How does an antibody grip a helical surface where greasy side chains lie among acids, amides and hydroxyls? It must cover the nonpolar patches while giving polar groups partners to replace the water they lose. The target here is a peptide maturation system acyl carrier-related protein from Clostridium tagluense, possibly one domain of it.

Target sequence: MNLKRKSENMINTENILVEIFLKRANINFKDNFQLKKENLLGSKINIPVRELVLALFDVQEKFSISISSEILLSGKFNTFNNINNIVSVAINDKESC

Starting antibody Fv: VH: QVQLVQSGAEVKKPGSSVKVSCKASGYDFSRYNMHWVRQAPGQGLEWMGWISQKYDNIQYNEKFKGRVTITADKSTSTAYMELSSLRSEDTAVYYCARNVRGRRYWGQGTTVTVSS VL: DIQMTQSPSSLSASVGDRVTITCKASQNVFNRLAWYQQKPGKAPKSLISSASRLQSGVPSRFSGSGSGTDFTLTISSLQPEDFATYFCQQYWEFPFTFGQGTKVEIK

Structure prediction before any mutation:
Amino acid sequence: MNLKRKSENMINTENILVEIFLKRANINFKDNFQLKKENLLGSKINIPVRELVLALFDVQEKFSISISSEILLSGKFNTFNNINNIVSVAINDKESC
Amino acid sequence: QVQLVQSGAEVKKPGSSVKVSCKASGYDFSRYNMHWVRQAPGQGLEWMGWISQKYDNIQYNEKFKGRVTITADKSTSTAYMELSSLRSEDTAVYYCARNVRGRRYWGQGTTVTVSS
Amino acid sequence: DIQMTQSPSSLSASVGDRVTITCKASQNVFNRLAWYQQKPGKAPKSLISSASRLQSGVPSRFSGSGSGTDFTLTISSLQPEDFATYFCQQYWEFPFTFGQGTKVEIK
Repeated sequence: MNLKRKSENMINTENILVEIFLKRANINFKDNFQLKKENLLGSKINIPVRELVLALFDVQEKFSISISSEILLSGKFNTFNNINNIVSVAINDKESC
Repeated sequence: QVQLVQSGAEVKKPGSSVKVSCKASGYDFSRYNMHWVRQAPGQGLEWMGWISQKYDNIQYNEKFKGRVTITADKSTSTAYMELSSLRSEDTAVYYCARNVRGRRYWGQGTTVTVSS
Repeated sequence: DIQMTQSPSSLSASVGDRVTITCKASQNVFNRLAWYQQKPGKAPKSLISSASRLQSGVPSRFSGSGSGTDFTLTISSLQPEDFATYFCQQYWEFPFTFGQGTKVEIK
């Protein structure tokens, strides 16, 4: 197996999200995978609300997607795992057009 | 026109592996995702996983417990699904599928029969 | 996993009848719900996406409605070519899951 080729093919939504939250929450979710299920505004992570809003804009820009107000009002933009799901589904929708 | 052409039917023994191919034409293969779905005889549809090549986003149905590997070869416009440690319950028709402009296209299906 | 439950499992109807098939999700799937038609020996064919969006080339007698957990596929005037099995599928959350199917038989 070619490690260089494997590394080049591992660009994925999760890695992009890890970089966004490293910037916005100062947490590397690749190294802290147990925190992926935790509420970003909860006491274990406690991201400032402003940074979570900026993360939303980063996500929409990086993936060229729009996250619907229905999803946002439902409160699902709240954990790394939920955000990864939202982005993956939105990519599926965009790649269907 | 969009086409998805799958490899031919296979008969396999329990414990072996099968690798089904899905060759795409009529669209930019790298732009769109590919799903794998199976259907056991007389049964409903079961989603196995998908790949988005643009984002290298690969998702699997956990029910297969790591027995499924989904890959793609951009140079041949071909997607692959490999299922290992085959059991008789894996006897099914395996489909590749993808959406282009709001319309889902399906391969013709690949029948995999697992028997001793 | 989100369980999708269809009703009925099968039905018999005459040409011209209005047919209604329901699909219930065990959790909110928003509008991320698709409907498929499958005839024996054939791959499934997409009818509806986003709960209500009719796919290109699908006759207008097909319509979908609902959001959240309760969804309906309606065939306003059943035709002989509509004999098939119909599946719903949620695509809100991995793993994507299908209903068990509804077989529509023409009397």

Every structure and binding outcome here comes from computation, and none from measurement. Numbering runs sequentially along each chain. Binder residues carry HC (heavy chain) or LC (light chain), and unmarked residues belong to the target. The starting design is the first lead.

## HC D56N

Which way does HC D56N shift affinity?

Prediction: Neither way; affinity is likely about unchanged. HC Asp56, in CDR-H2, packs against Asn12 and makes a backbone-to-backbone hydrogen bond with Ile11. Asparagine keeps the packing and bonds to Asn12's backbone instead, suggesting that the charge matters little. The current lead stays.

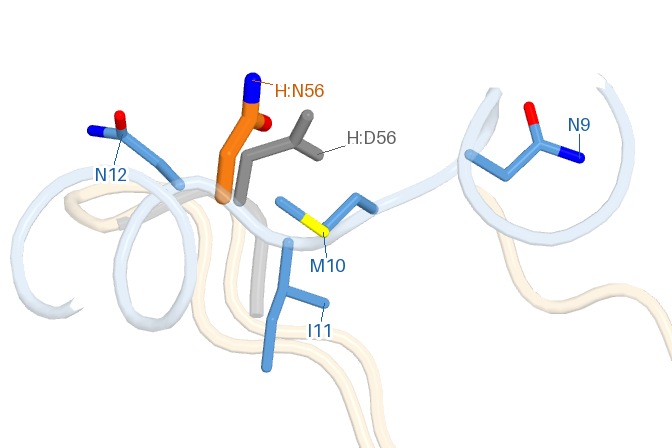
HC D56N near target Ile11 and Asn12, with the old side chain gray, the new one orange and target residues blue. Only one of the repeated predictions is pictured each time, with dashes for its possible hydrogen bonds; a bond that most other predictions lack is treated as absent in the text.

## HC Y55H

Would dropping HC Y55H from the panel mean missing a better binder?

Prediction: Yes; it is expected to bind better. HC Tyr55 rests on Phe63 and Ile91 and hydrogen-bonds to Lys94 and the Phe63 backbone. Histidine keeps only Ile91, but adds packing and a hydrogen bond with Glu95. A smaller polar ring may suit that acidic neighbour. This variant becomes the current lead.

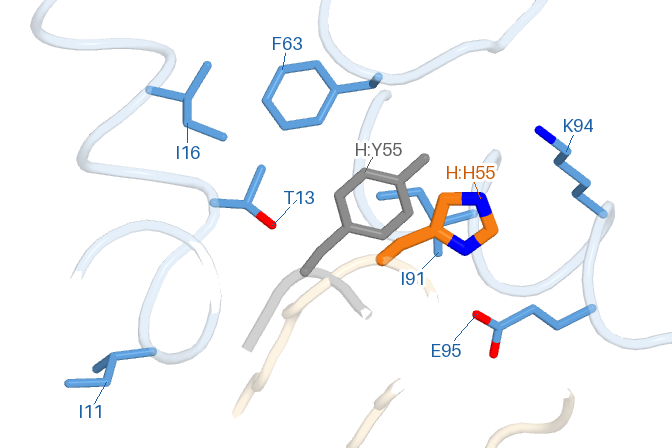
HC Y55H with target Phe63, Ile91, Lys94 and Glu95.

## HC Q53A

Does HC Q53A damage the interface?

Prediction: No, it likely benefits binding. HC Gln53 has no lasting target contact, whereas alanine packs against Glu95 and hydrogen-bonds to it through the backbone. A methyl group may let the loop settle closer. HC Ser52 and HC His55 lose their bonds to Glu95, while HC Asp56 and HC Asn57 gain packing on Asn12 and Thr13. The edit joins HC Y55H in the current lead.

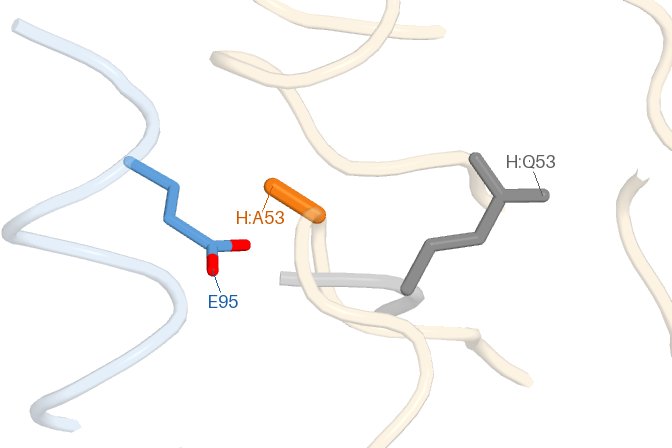
HC Q53A beside target Glu95.

## LC R32I

In which direction does LC R32I move affinity?

Prediction: Downward; affinity likely drops sharply. LC Arg32, in CDR-L1, forms a salt bridge with Asp93. Isoleucine cannot pair with a carboxylate, which plausibly explains why no reliable bound arrangement emerges. The arginine stays.

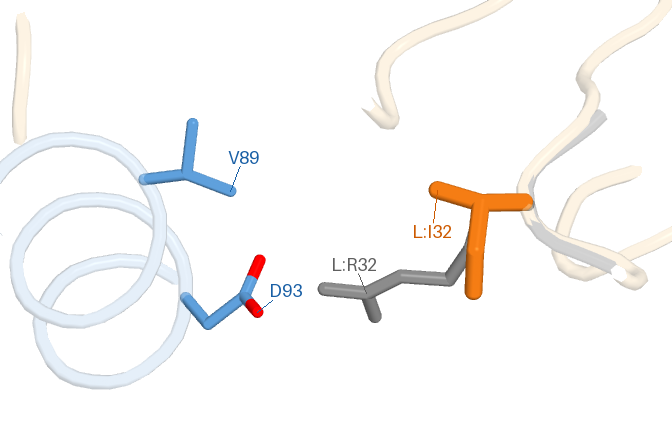
LC R32I laid onto the earlier design's pose, near target Val89 and Asp93.

## HC W50F and LC Y91F

Would we miss a better binder by skipping HC W50F with LC Y91F?

Prediction: No; modelled binding declines steeply. HC Trp50 covers Ser88, Ile91 and Asn92 and hydrogen-bonds to Asn92. Phenylalanine, smaller and lacking the ring NH, retains only the Asn92 packing. LC position 91 only grazes the target with either ring. The binder shifts, and HC Ala53 leaves Glu95. Losing tryptophan is the likelier cause, though neither edit is tested alone. Both are discarded.

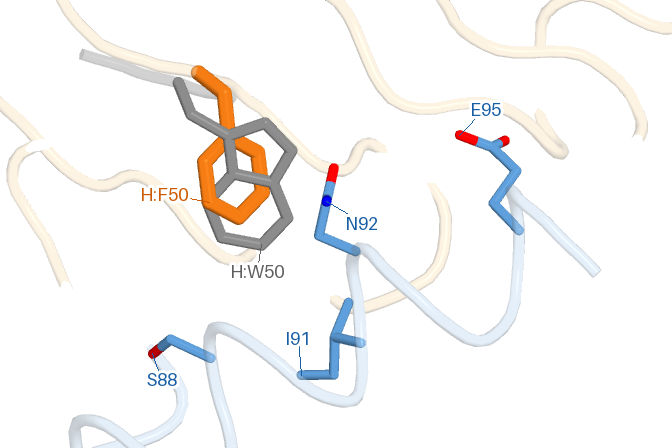
HC W50F with target Ser88, Ile91, Asn92 and Glu95.

## HC H35Y and LC R32K

Do HC H35Y and LC R32K together harm the interface?

Prediction: Yes, binding likely suffers badly. Tyrosine preserves the hydrogen bond from HC His35 to Asn92 and adds packing, while lysine preserves the Asp93 salt bridge. However, HC Trp50 loses Ile91, and HC Ala53 loses its bond to Glu95. The bulkier tyrosine may displace its neighbours, but the pairing leaves that uncertain. The current lead stands.

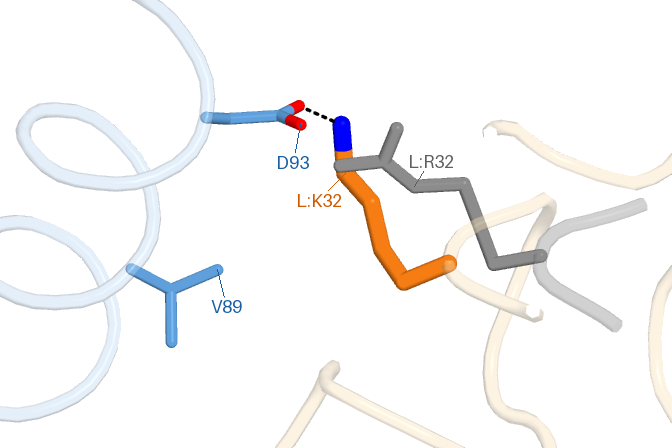
LC R32K near target Val89 and Asp93.

## HC K54D and LC F94R

Where does affinity go with HC K54D and LC F94R?

Prediction: Downward, and likely a long way. HC Lys54 only brushes Glu95, but LC Phe94, in CDR-L3, packs against Ser88 and Val89 and bonds to Asn85 through its backbone. The variant has no dependable pose. An acid beside Glu95, a charge against Val89, or both could be responsible. Neither edit is kept.

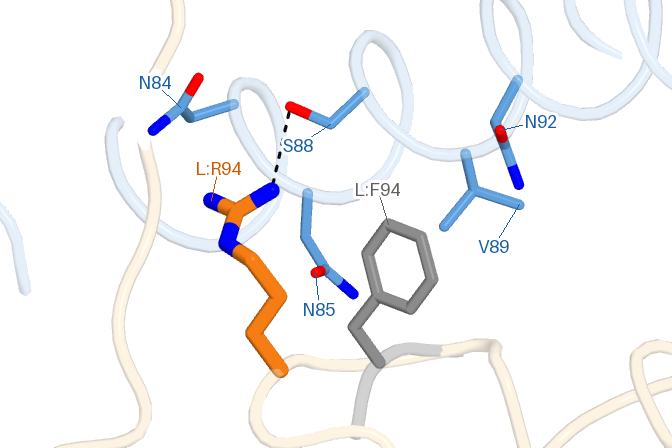
LC F94R with target Asn85, Ser88 and Val89.

## HC Y32S and HC R101P

Would leaving out HC Y32S with HC R101P cost us a better binder?

Prediction: No; weaker binding is expected. HC Tyr32 and HC Arg101 sit at the fringe, near the target's C-terminal end. Serine still just skims Glu95, and proline gains packing on Ser96, but HC Asn33 and HC Ala53 lose contacts with Glu95. Either edit might reshape the surrounding loops. The current lead remains.

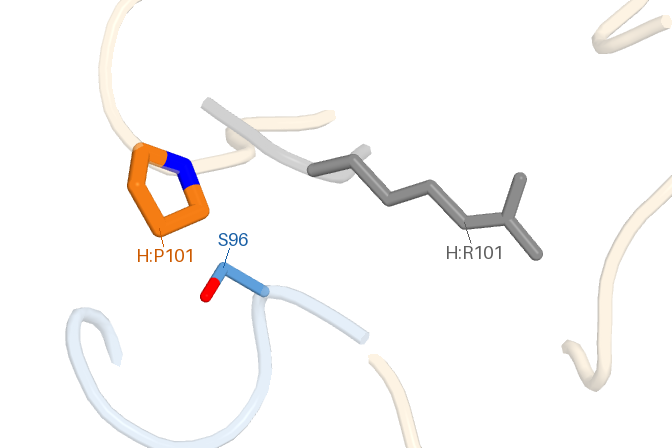
HC R101P near target Ser96, with the old binder laid onto the new pose.

## LC F94R and LC F96Q

Is the interface damaged by LC F94R with LC F96Q?

Prediction: Yes, binding likely suffers severely. Both CDR-L3 rings face Val89, with LC Phe94 packed against it and LC Phe96 lightly touching it and Asn92. Their polar replacements give no credible complex. Both variants containing LC F94R fare this way, which casts suspicion on it without isolating it. The phenylalanines stay.

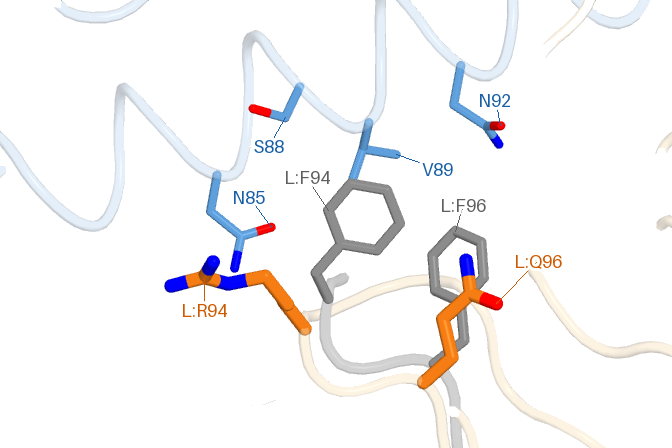
LC F94R and LC F96Q laid onto the earlier design's pose, near target Ser88, Val89 and Asn92.

## HC A53G

Which way does HC A53G push affinity?

Prediction: Downward; affinity likely drops. Glycine keeps the backbone bond to Glu95 but loses alanine's packing, and HC Asp56 and HC Asn57 stop packing on Asn12 and Thr13. Alanine appears to strike a balance, less bulky than glutamine and less flexible than glycine. It is retained.

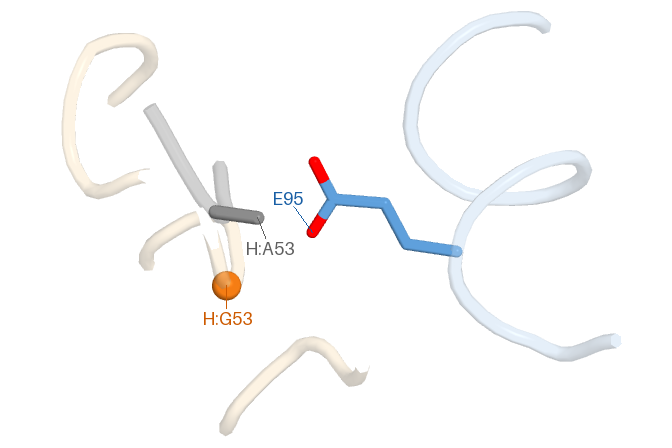
HC A53G beside target Glu95.

## HC S52R

Would omitting HC S52R mean overlooking a better binder?

Prediction: No; computed binding falls greatly. HC Ser52 makes only glancing contact with Ile91 and Glu95. Arginine could in principle pair with Glu95, yet no convincing pose results, perhaps because there is too little room. Serine stays.

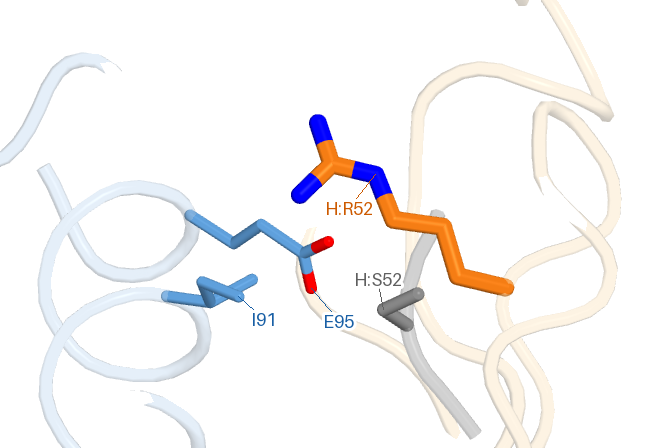
HC S52R near target Ile91 and Glu95.

## HC N99L and LC F96Y

Does combining HC N99L with LC F96Y hurt the interface?

Prediction: Yes, binding likely suffers. HC Asn99, in CDR-H3, packs against Ser96, whereas leucine merely grazes Asn92. The new tyrosine hydrogen-bonds to Asn92, but HC Gly102 loses its backbone bond to Ser96, and HC Ala53 leaves Glu95. These losses seem to outweigh the gains, and neither edit is carried forward.

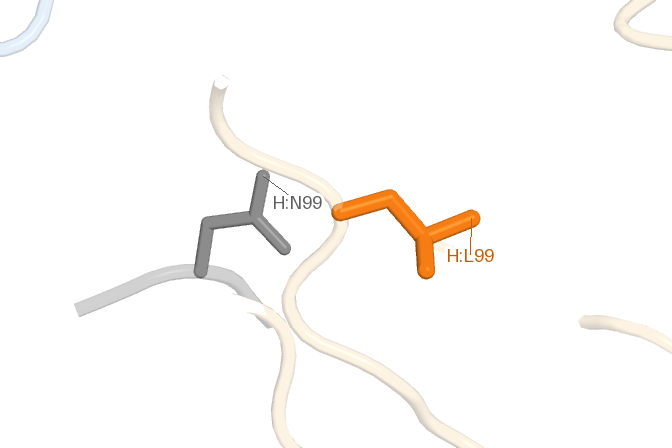
HC N99L with the old binder laid onto the new pose and no target residue close enough to draw.

## HC I58V

How does HC I58V shift affinity?

Prediction: In neither direction; affinity likely stays about level. HC Ile58 packs against Ile11, and the shorter valine makes no persistent contact. This packing at the edge of the site appears dispensable. The current lead is unchanged.

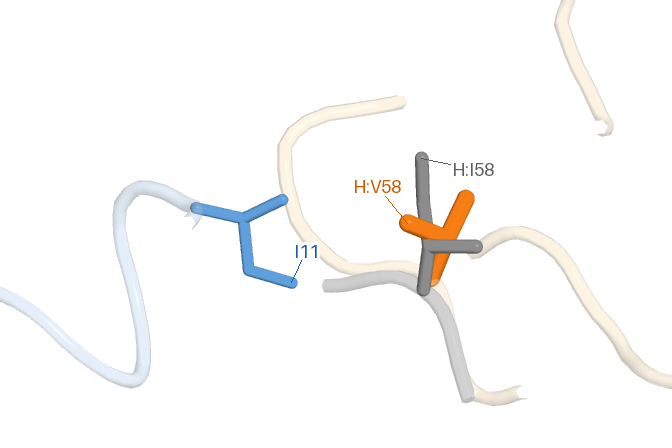
HC I58V beside target Ile11.

## LC F30G and LC R32K

Would dropping LC F30G with LC R32K mean missing a better binder?

Prediction: Yes; stronger binding is expected. LC Phe30 lies against Glu70. With glycine that contact fades, and LC Asn28 gains a hydrogen bond to Glu70, plausibly a better partner for a carboxylate than a nonpolar ring. Lysine maintains the Asp93 salt bridge. Neither edit can be credited separately, and both enter the current lead.

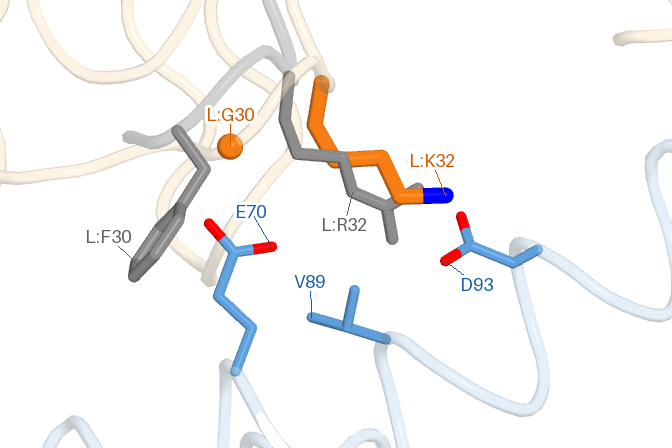
LC R32K and LC F30G with target Glu70, Val89 and Asp93.

## HC S52P

Does HC S52P weaken the interface?

Prediction: Yes, binding likely suffers greatly. Proline keeps only serine's faint contact with Glu95, and HC Trp50 loses its hydrogen bond to Asn92, although new contacts form elsewhere. Since arginine also fares poorly here, the position may need a small residue that leaves the backbone unconstrained. The current lead stays.

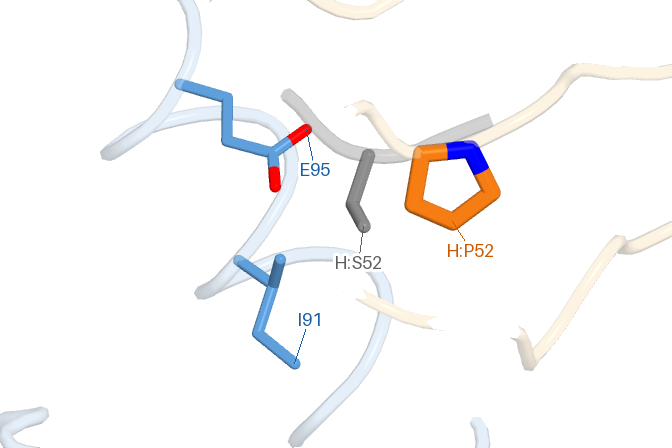
HC S52P near target Ile91 and Glu95.

## What this target wants

The best design carries HC Q53A, HC Y55H, LC F30G and LC R32K. It is predicted to bind far better than the start, with a confidently modelled interface.

Final design: VH: QVQLVQSGAEVKKPGSSVKVSCKASGYDFSRYNMHWVRQAPGQGLEWMGWISAKHDNIQYNEKFKGRVTITADKSTSTAYMELSSLRSEDTAVYYCARNVRGRRYWGQGTTVTVSS VL: DIQMTQSPSSLSASVGDRVTITCKASQNVGNKLAWYQQKPGKAPKSLISSASRLQSGVPSRFSGSGSGTDFTLTISSLQPEDFATYFCQQYWEFPFTFGQGTKVEIK

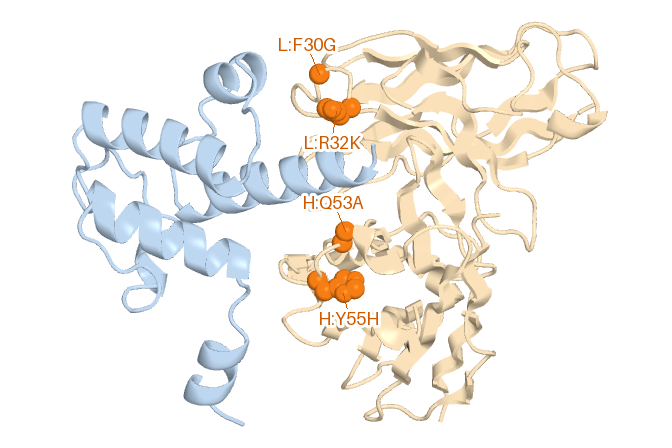
The final complex, with the target pale blue, the binder pale orange and side chains that differ from the start as orange spheres.

The predictions favor a broad aromatic at HC Trp50 over Ser88, Ile91 and Asn92, with HC Asn33 and HC His35 also hydrogen-bonding to Asn92. They favor LC Phe94 against Val89 and a positive charge at LC position 32 for Asp93. Near Glu95, they prefer compact residues: HC Ser52, HC Ala53 and HC His55. HC Asn99 and HC Gly102 hold Ser96, while LC Asn28, LC Gln27 and LC Glu93 supply polar partners for Glu70 and Lys76.

The same predictions argue against removing the charge opposite Asp93, putting arginine or proline at HC position 52, or trimming HC Ala53 to glycine. Less certainly, because those edits come in pairs, they discourage shrinking HC Trp50, enlarging HC His35 or placing a charge at LC position 94.